The binder covered a broad surface on an N-acetyltransferase domain-containing protein, where exposed loops, neighboring helices and several strands mixed hydrophobic patches with basic side chains.

Target sequence: MSVLVDDRRTGLEIGYAATDWTNPITFDDYEQAMRDWSVQTIVKNSQPIGAVYRKGDELHVSILPAWRCQWVTKGILRQLFNRKKIATQVSAGHDYMYGILERLGFKQTTGNWMVKEQNHGH

Starting binder, an 89-residue helical miniprotein: SKEIEKIFKKAAEKFSKKLEKKLDELDDDDESEDLQEDIFEELTEDLRKEIKKNGKKFSEKEIRKRFLRILNFLFGFGEILEKRLLGNN

The predicted pose of the binder on its target:
């Protein structure tokens, strides 16, 4: 079972470790660059496995490699998408994600951007 | 080898298709059910069989590791993060 936890420090550490840096920066520089982002931790079985980054409508997720096949539940998706509007980007080389995101209610807009708008008529 | 790479890439495409199908059931009552593990286990076994047919022997650990490397997905932030934070194009 995967859950979101409001633990910014752990999320930053896990997200930094989960990123395949082309041009490595120090953790301190990364933390400073992320200062305007909301950061949460994804926890499974009491283990931190990933990070969730939010700024405005933007949402991004980084998962440690060993956990990339075992973190998605309906519960975690509801927690991630509990917003009126969500924007995210599909990384190069992962075109299979467009179909997944479309099933989740996202639509492609410009380039690699995908946007989901929730219907709040309920 | 090039054939082995194709086998892994096809498995990744199958993973995506099977996950899409499970996502059509987002309103099911079981909020904690993992959507990926059964798919991953099924396709790992399929990979083992296909690799063996190709005359190669990968341990299950090696198959899982290589499959996980290809399955980078659901908001893969790495390259995007660098571009957004460092201003690189």
């Amino acid at each position: 079972m995967s859950v979101l936890v409001d633990d910014r420090r752990t999320g930053l550490e896990i997200g930094y470790a989960a990123t395949d840096w082309t041009n490595p920066i120090t953790f301190d520089d990364y933390e400073q660059a992320m200062r305007d982002w909301s950061v949460q931790t994804i926890v499974k079985n009491s283990q931190p496995i990933g990070a969730v980054y939010r700024k405005g409508d933007e949402l991004h997720v980084s998962i440690l490699p060993a956990w990339r096949c075992q973190w998605v539940t309906k519960g975690i998706l509801r927690q991630l998408f509990n917003r009126k509007k969500i924007a995210t980007q599909v990384s190069a080389g992962h075109d299979y994600m467009y179909g997944i995101l479309e099933r989740l209610g996202f639509k492609q807009t410009t380039g690699n951007w995908m946007v989901k708008e929730q219907n709040h008529g309920h | 080898s090039k054939e082995i790479e194709k086998i892994f890439k096809k498995a990744a495409e199958k993973f995506s298709k099977k996950l899409e199908k499970k996502l059509d059931e987002l309103d099911d009552d079981d909020e904690s059910e993992d959507l990926q593990e059964d798919i991953f286990e099924e396709l790992t076994e399929d990979l083992r069989k296909e690799i063996k047919k190709n005359g190669k022997k990968f341990s299950e650990k090696e198959i899982r590791k290589r499959f996980l490397r290809i399955l980078n997905f659901l908001f893969g932030f790495g390259e995007i993060l660098e571009k957004r934070l460092l201003g690189n194009n």

All structures were modeled, so every effect on binding is a prediction, not a measurement. Each step altered the incumbent, the best binder so far, and was compared with it. Below, three-letter names denote target residues unless marked as the binder's.

Step 1 changed glutamate 82 to alanine in the binder's fourth helix, where it had packed against Trp21 and Thr22 and hydrogen-bonded to Thr22 and Asn23. The score was essentially unchanged, and the incumbent stayed. Alanine kept only Trp21, but new backbone hydrogen bonds nearby, to Gln89 and Ser62, may have compensated.

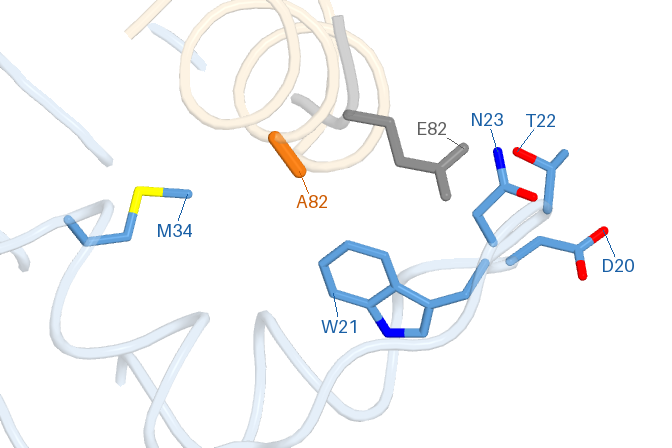
Glutamate 82 to alanine, with the old side chain gray, the new one orange, and target residues including Trp21, Thr22 and Asn23 blue. Dashes in these pictures mark polar contacts in a single prediction; the text goes by what most predictions agree on, which may be fewer bonds.

Step 2 combined glutamate 31 to isoleucine with phenylalanine 75 to methionine. The glutamate, in the second helix, had contacted Gly75 and formed a salt bridge with Arg78; the phenylalanine had grazed Val61, Met97 and Leu101. The pair was computed to be highly unfavorable and was dropped. No reliable complex emerged, and either substitution could have been responsible.

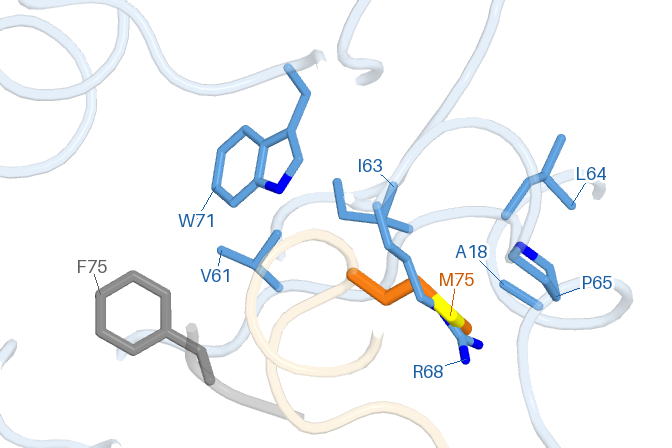
Phenylalanine 75 to methionine, near Val61, Ile63 and Trp71.

In step 3, glutamate 25 to tryptophan replaced a first-helix residue whose backbone hydrogen-bonded to Lys74. The variant was level by the score and was not adopted. The bond persisted, presumably because it did not depend on the side chain.

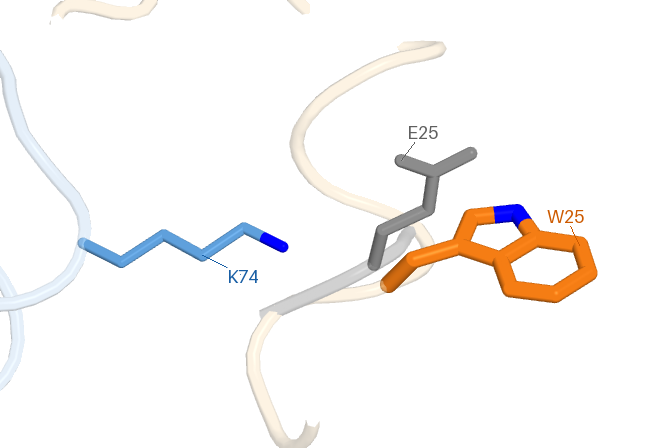
Glutamate 25 to tryptophan, beside Lys74.

Step 4 changed lysine 9 to isoleucine, at a first-helix position without lasting target contact. This variant was expected to be a stronger binder and became the incumbent. Isoleucine only brushed Gly93, while the binder gained packing on Cys69, Val72 and Thr73 and lost some contacts with Gly99, Arg103 and Leu104. The benefit was probably indirect.

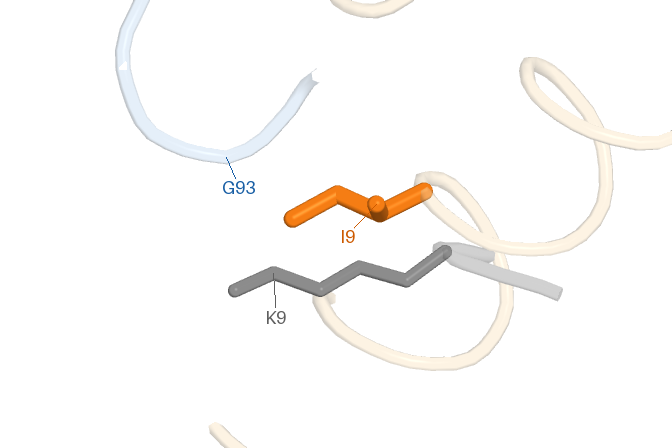
Lysine 9 to isoleucine, near Gly93.

Step 5 introduced leucine 19 to asparagine, glutamate 33 to threonine and arginine 84 to valine. The leucine had packed on Val72, and the other two had formed salt bridges with Lys44 and Glu58, respectively. Far inferior by the score, the variant was discarded. It could not be placed reliably, perhaps because a hydrophobic contact and two charge pairs were removed together.

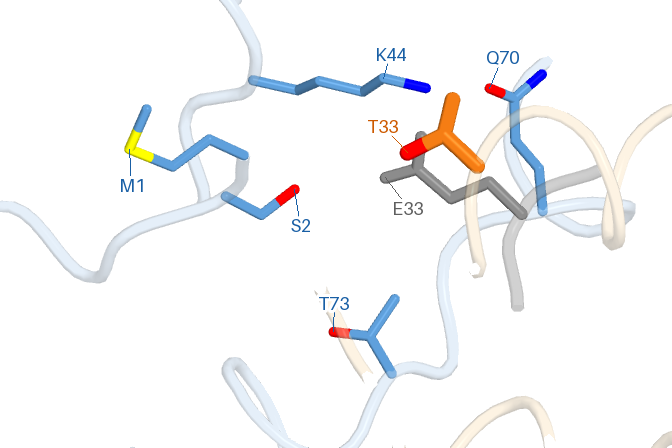
Glutamate 33 to threonine, near Lys44, Gln70 and Thr73.

Step 6 paired alanine 12 to glycine with leucine 85 to tyrosine. The alanine had skimmed Tyr96, and the leucine, in the fourth helix, had rested on Tyr30, Ala33 and Met34. A weaker binder was expected, so neither was kept. Tyrosine retained only Ala33, suggesting a poor fit, although glycine may also have loosened the first helix.

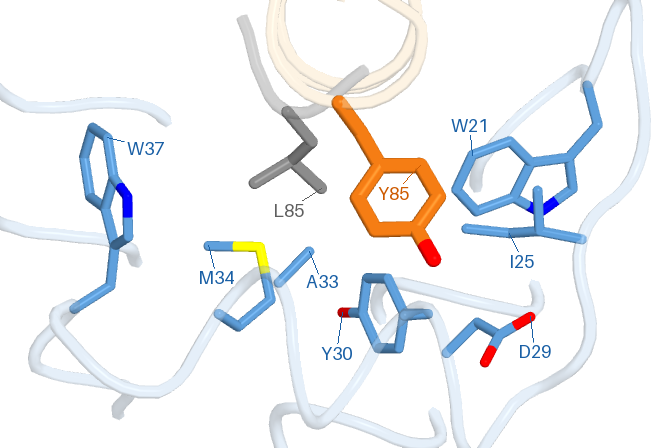
Leucine 85 to tyrosine, near Tyr30, Ala33 and Met34.

Step 7 tried phenylalanine 73 to aspartate, at a position then without stable contact, and leucine 85 to isoleucine, on the same Tyr30 patch. The combination was computed to be very unfavorable and was rejected. Isoleucine still packed on Trp21, Tyr30 and Met34, while aspartate met His94. Exchanging an aromatic ring for a charge seemed the likelier cost.

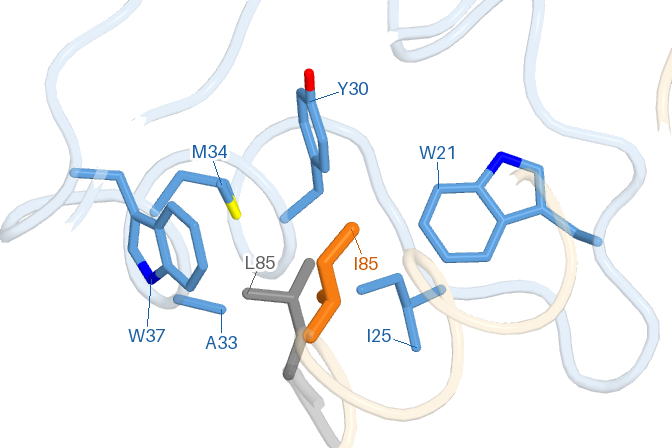
Leucine 85 to isoleucine, near Trp21, Tyr30 and Met34.

In step 8, glutamate 79 to leucine altered a fourth-helix residue with no consistent target partner. The result was inferior by the score and was set aside. Leucine contacted His60, but the binder shifted and lost some packing on Cys69, Thr73 and Arg103, which may have outweighed the gain.

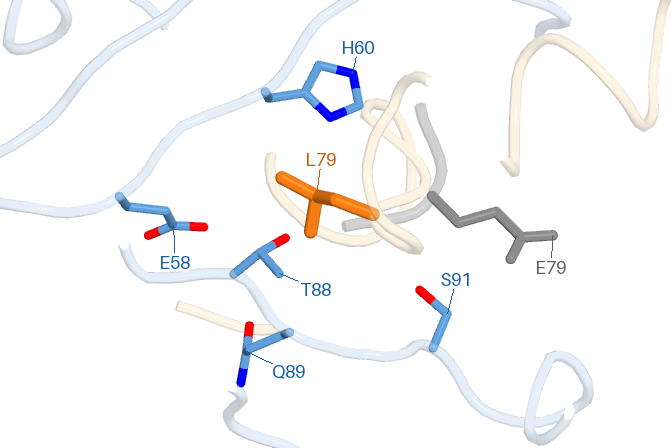
Glutamate 79 to leucine, near Glu58, His60 and Gln89.

Step 9 changed arginine 69 to alanine in the third helix, where it had lightly touched Asp20 and Arg68. The variant was expected to be a much weaker binder and was dropped. No dependable binding mode was found. Such light contacts hardly explained this, though a positive charge near Asp20 may have mattered.

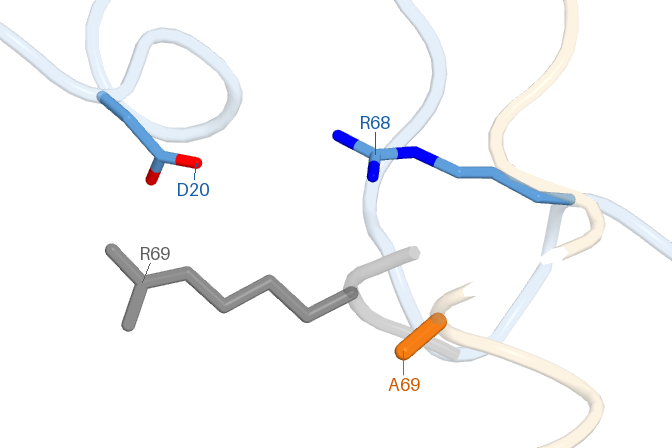
Arginine 69 to alanine, near Asp20 and Arg68.

Step 10, glutamate 20 to lysine, reversed the charge of a first-helix residue that had packed on Ile100 and formed a salt bridge with Arg103. The reversal proved far inferior by the score and was not kept. Lysine still lay against Arg103, and binder Lys17 also came close, so repulsion was a likely cause.

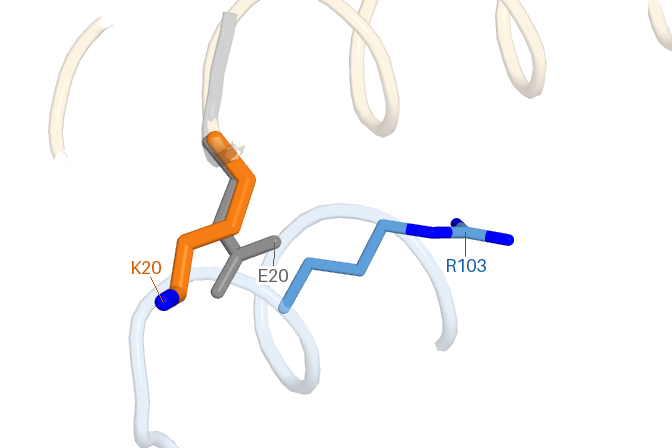
Glutamate 20 to lysine, beside Arg103.

Step 11 made three substitutions: lysine 17 to arginine, leucine 71 to valine and phenylalanine 73 to leucine. The lysine had grazed Tyr96, the leucine had packed from a loop onto Arg68 and Cys69, and the phenylalanine had no regular partner. The set was computed to be strongly unfavorable and was discarded. Valine kept only Cys69, arginine held no contact, and the new leucine brushed Arg68, Trp71 and Met97. Reduced hydrophobic bulk may have contributed.

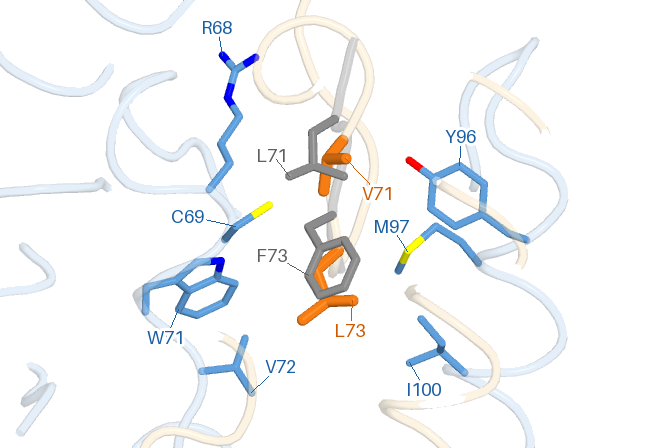
Phenylalanine 73 to leucine and leucine 71 to valine, near Arg68, Cys69, Trp71 and Met97.

Step 12 combined aspartate 24 to lysine, aspartate 29 to isoleucine and phenylalanine 77 to asparagine. The aspartates had hydrogen-bonded to Lys74 and Gly75, respectively, and the phenylalanine had skirted His60, Val61 and Thr88. A far weaker binder was expected, and the incumbent stood. The complex could not be modeled reliably; losing two acids beside a basic region was one possible reason.

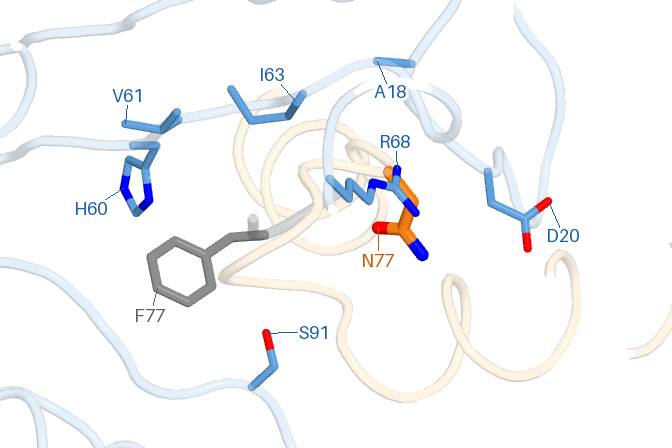
Phenylalanine 77 to asparagine, near His60 and Val61.

Step 13 changed glutamate 33 to leucine and glutamine 36 to tyrosine in the second helix. The glutamate had paired with Lys44, and the glutamine had hydrogen-bonded to the backbone of Gln70, Trp71 and Val72. The score placed this variant far below the incumbent, which remained. Tyrosine merely packed on Val72, and the salt bridge and these hydrogen bonds vanished, suggesting that this loop needed polar partners.

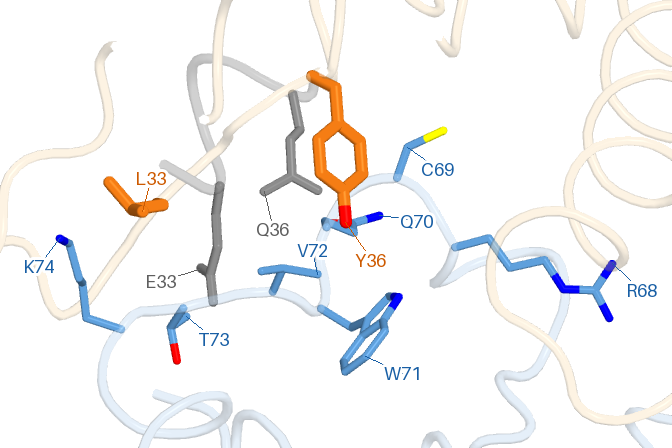
Glutamine 36 to tyrosine and glutamate 33 to leucine, along the target segment from Arg68 to Lys74.

Step 14 brought together leucine 74 to glycine, phenylalanine 75 to alanine and leucine 85 to isoleucine. The old residues had, in order, packed on Met97, grazed Thr88 and Leu101, and rested on the Tyr30 patch. The combination was superior by the score and became the incumbent. The new residues made little contact, but the binder gained interactions with Tyr96 and Ile100. Smaller side chains may have let it settle differently, though no substitution could be credited alone.

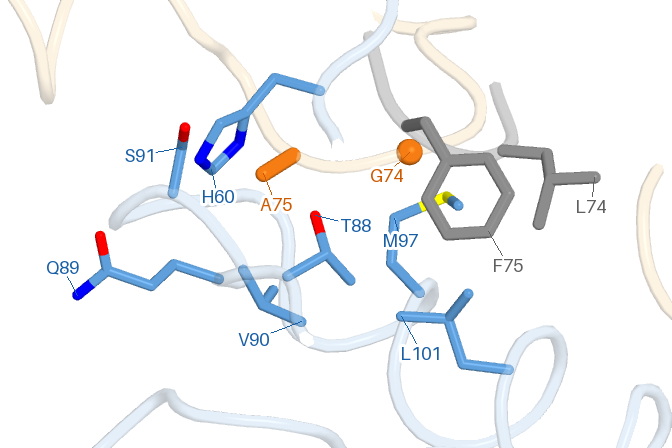
Phenylalanine 75 to alanine and leucine 74 to glycine, near Gln89, Val90, Ser91 and Met97.

Step 15 revisited glutamate 79 to leucine, with the glutamate now brushing Ser91 and Ala92. It was computed to be highly unfavorable and was rejected. Leucine only grazed Thr22, and binder Asp27 lost its salt bridge to Lys74, a distant effect that the local contacts did not explain.

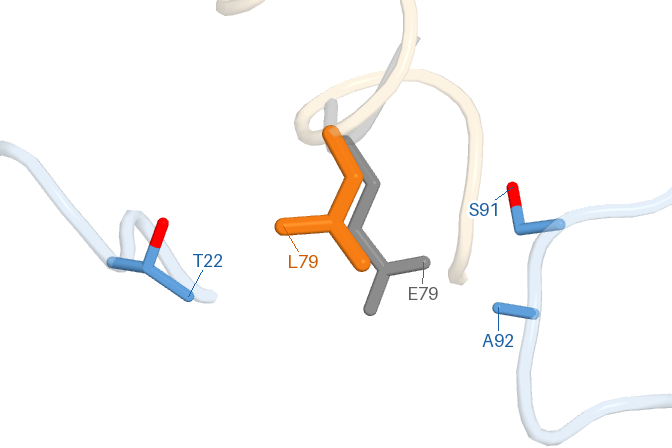
Glutamate 79 to leucine, near Thr22, Ser91 and Ala92.

Step 16 paired glutamate 20 to valine with leucine 86 to phenylalanine. By then the glutamate only packed on Arg103, and the leucine lightly touched Ile25. The variant was expected to be a stronger binder, and both substitutions were carried forward. Valine packed on Ile100 and Arg103, and phenylalanine on Trp21, Asn23 and Ile25. Either gain in nonpolar contact could have accounted for the result.

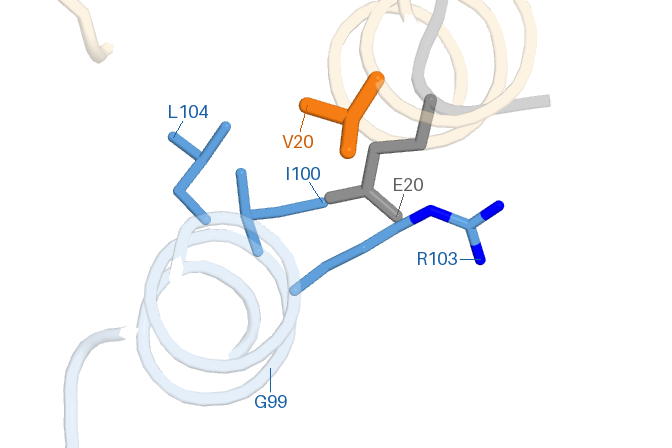
Glutamate 20 to valine, near Ile100 and Arg103.

Step 17 combined aspartate 24 to glutamate with glutamate 79 to leucine; the old residues had skimmed Lys74 and the Ser91–Ala92 pair, respectively. The variant was inferior by the score and was dropped. Glutamate 24 formed a salt bridge with Arg103 and leucine packed on Ser91, but binder Val20 left Ile100 and binder Glu37 lost its bond to Gln70. Those losses may have outweighed the gains.

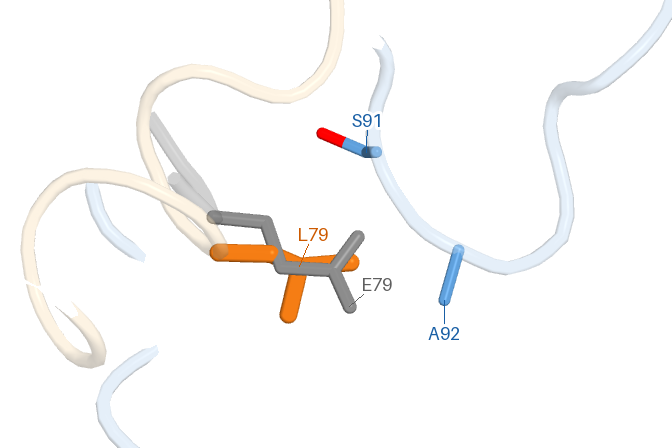
Glutamate 79 to leucine, beside Ser91 and Ala92.

Step 18 introduced glutamine 36 to histidine, glutamate 37 to threonine and arginine 69 to glutamate. The glutamine had hydrogen-bonded to the backbone from Gln70 to Val72, the glutamate to Cys69 and Gln70, and the arginine had formed a salt bridge with Asp20. A much weaker binder was expected, and the set was discarded. Of those bonds, only histidine's to Val72 remained, and the thinned polar network was a plausible cause.

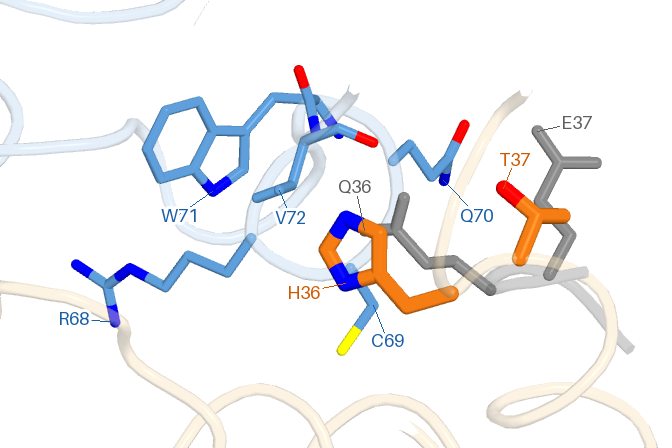
Glutamine 36 to histidine and glutamate 37 to threonine, along the target segment from Arg68 to Val72.

The best design overall came from step 16 and carried Ile9, Val20, Gly74, Ala75, Ile85 and Phe86 in the binder. It was far superior to the start by the score, with a confidently predicted interface.

Final sequence: SKEIEKIFIKAAEKFSKKLVKKLDELDDDDESEDLQEDIFEELTEDLRKEIKKNGKKFSEKEIRKRFLRILNFGAGFGEILEKRIFGNN

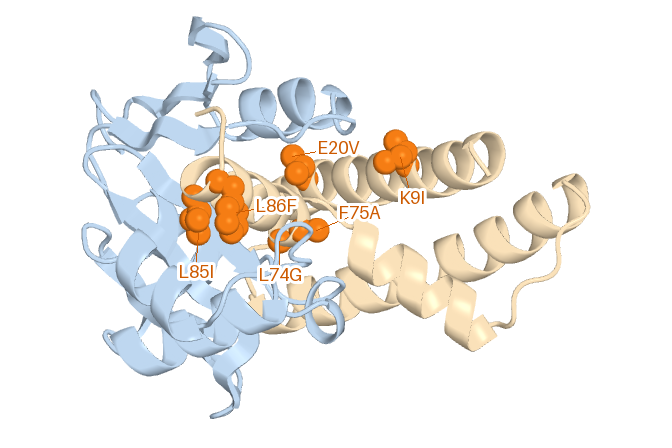
The final complex, with the target pale blue, the binder pale orange and side chains differing from the start as orange spheres.

The predictions favored polar partners for the target's Cys69–Val72 loop and nearby charges: binder Gln36 and Glu37 for hydrogen bonds, Glu33 against Lys44, Asp27 against Lys74, Arg69 against Asp20 and Arg84 against Glu58. Elsewhere they favored hydrophobic packing, with binder Leu19 on Val72, Leu71 on Cys69, Val20 on Ile100, Phe77 on His60 and Val61, and Ile85 and Phe86 on Trp21 and Ile25. Binder Phe73 ended among Trp71, Val72, Met97, Ile100 and Leu104, followed in sequence by small residues at 74 and 75. Many of these preferences rested on combined substitutions or the final model alone. The predictions argued against a positive charge at binder position 20 facing Arg103, leucine at 79, and replacing binder Gln36, Arg69 or Phe73.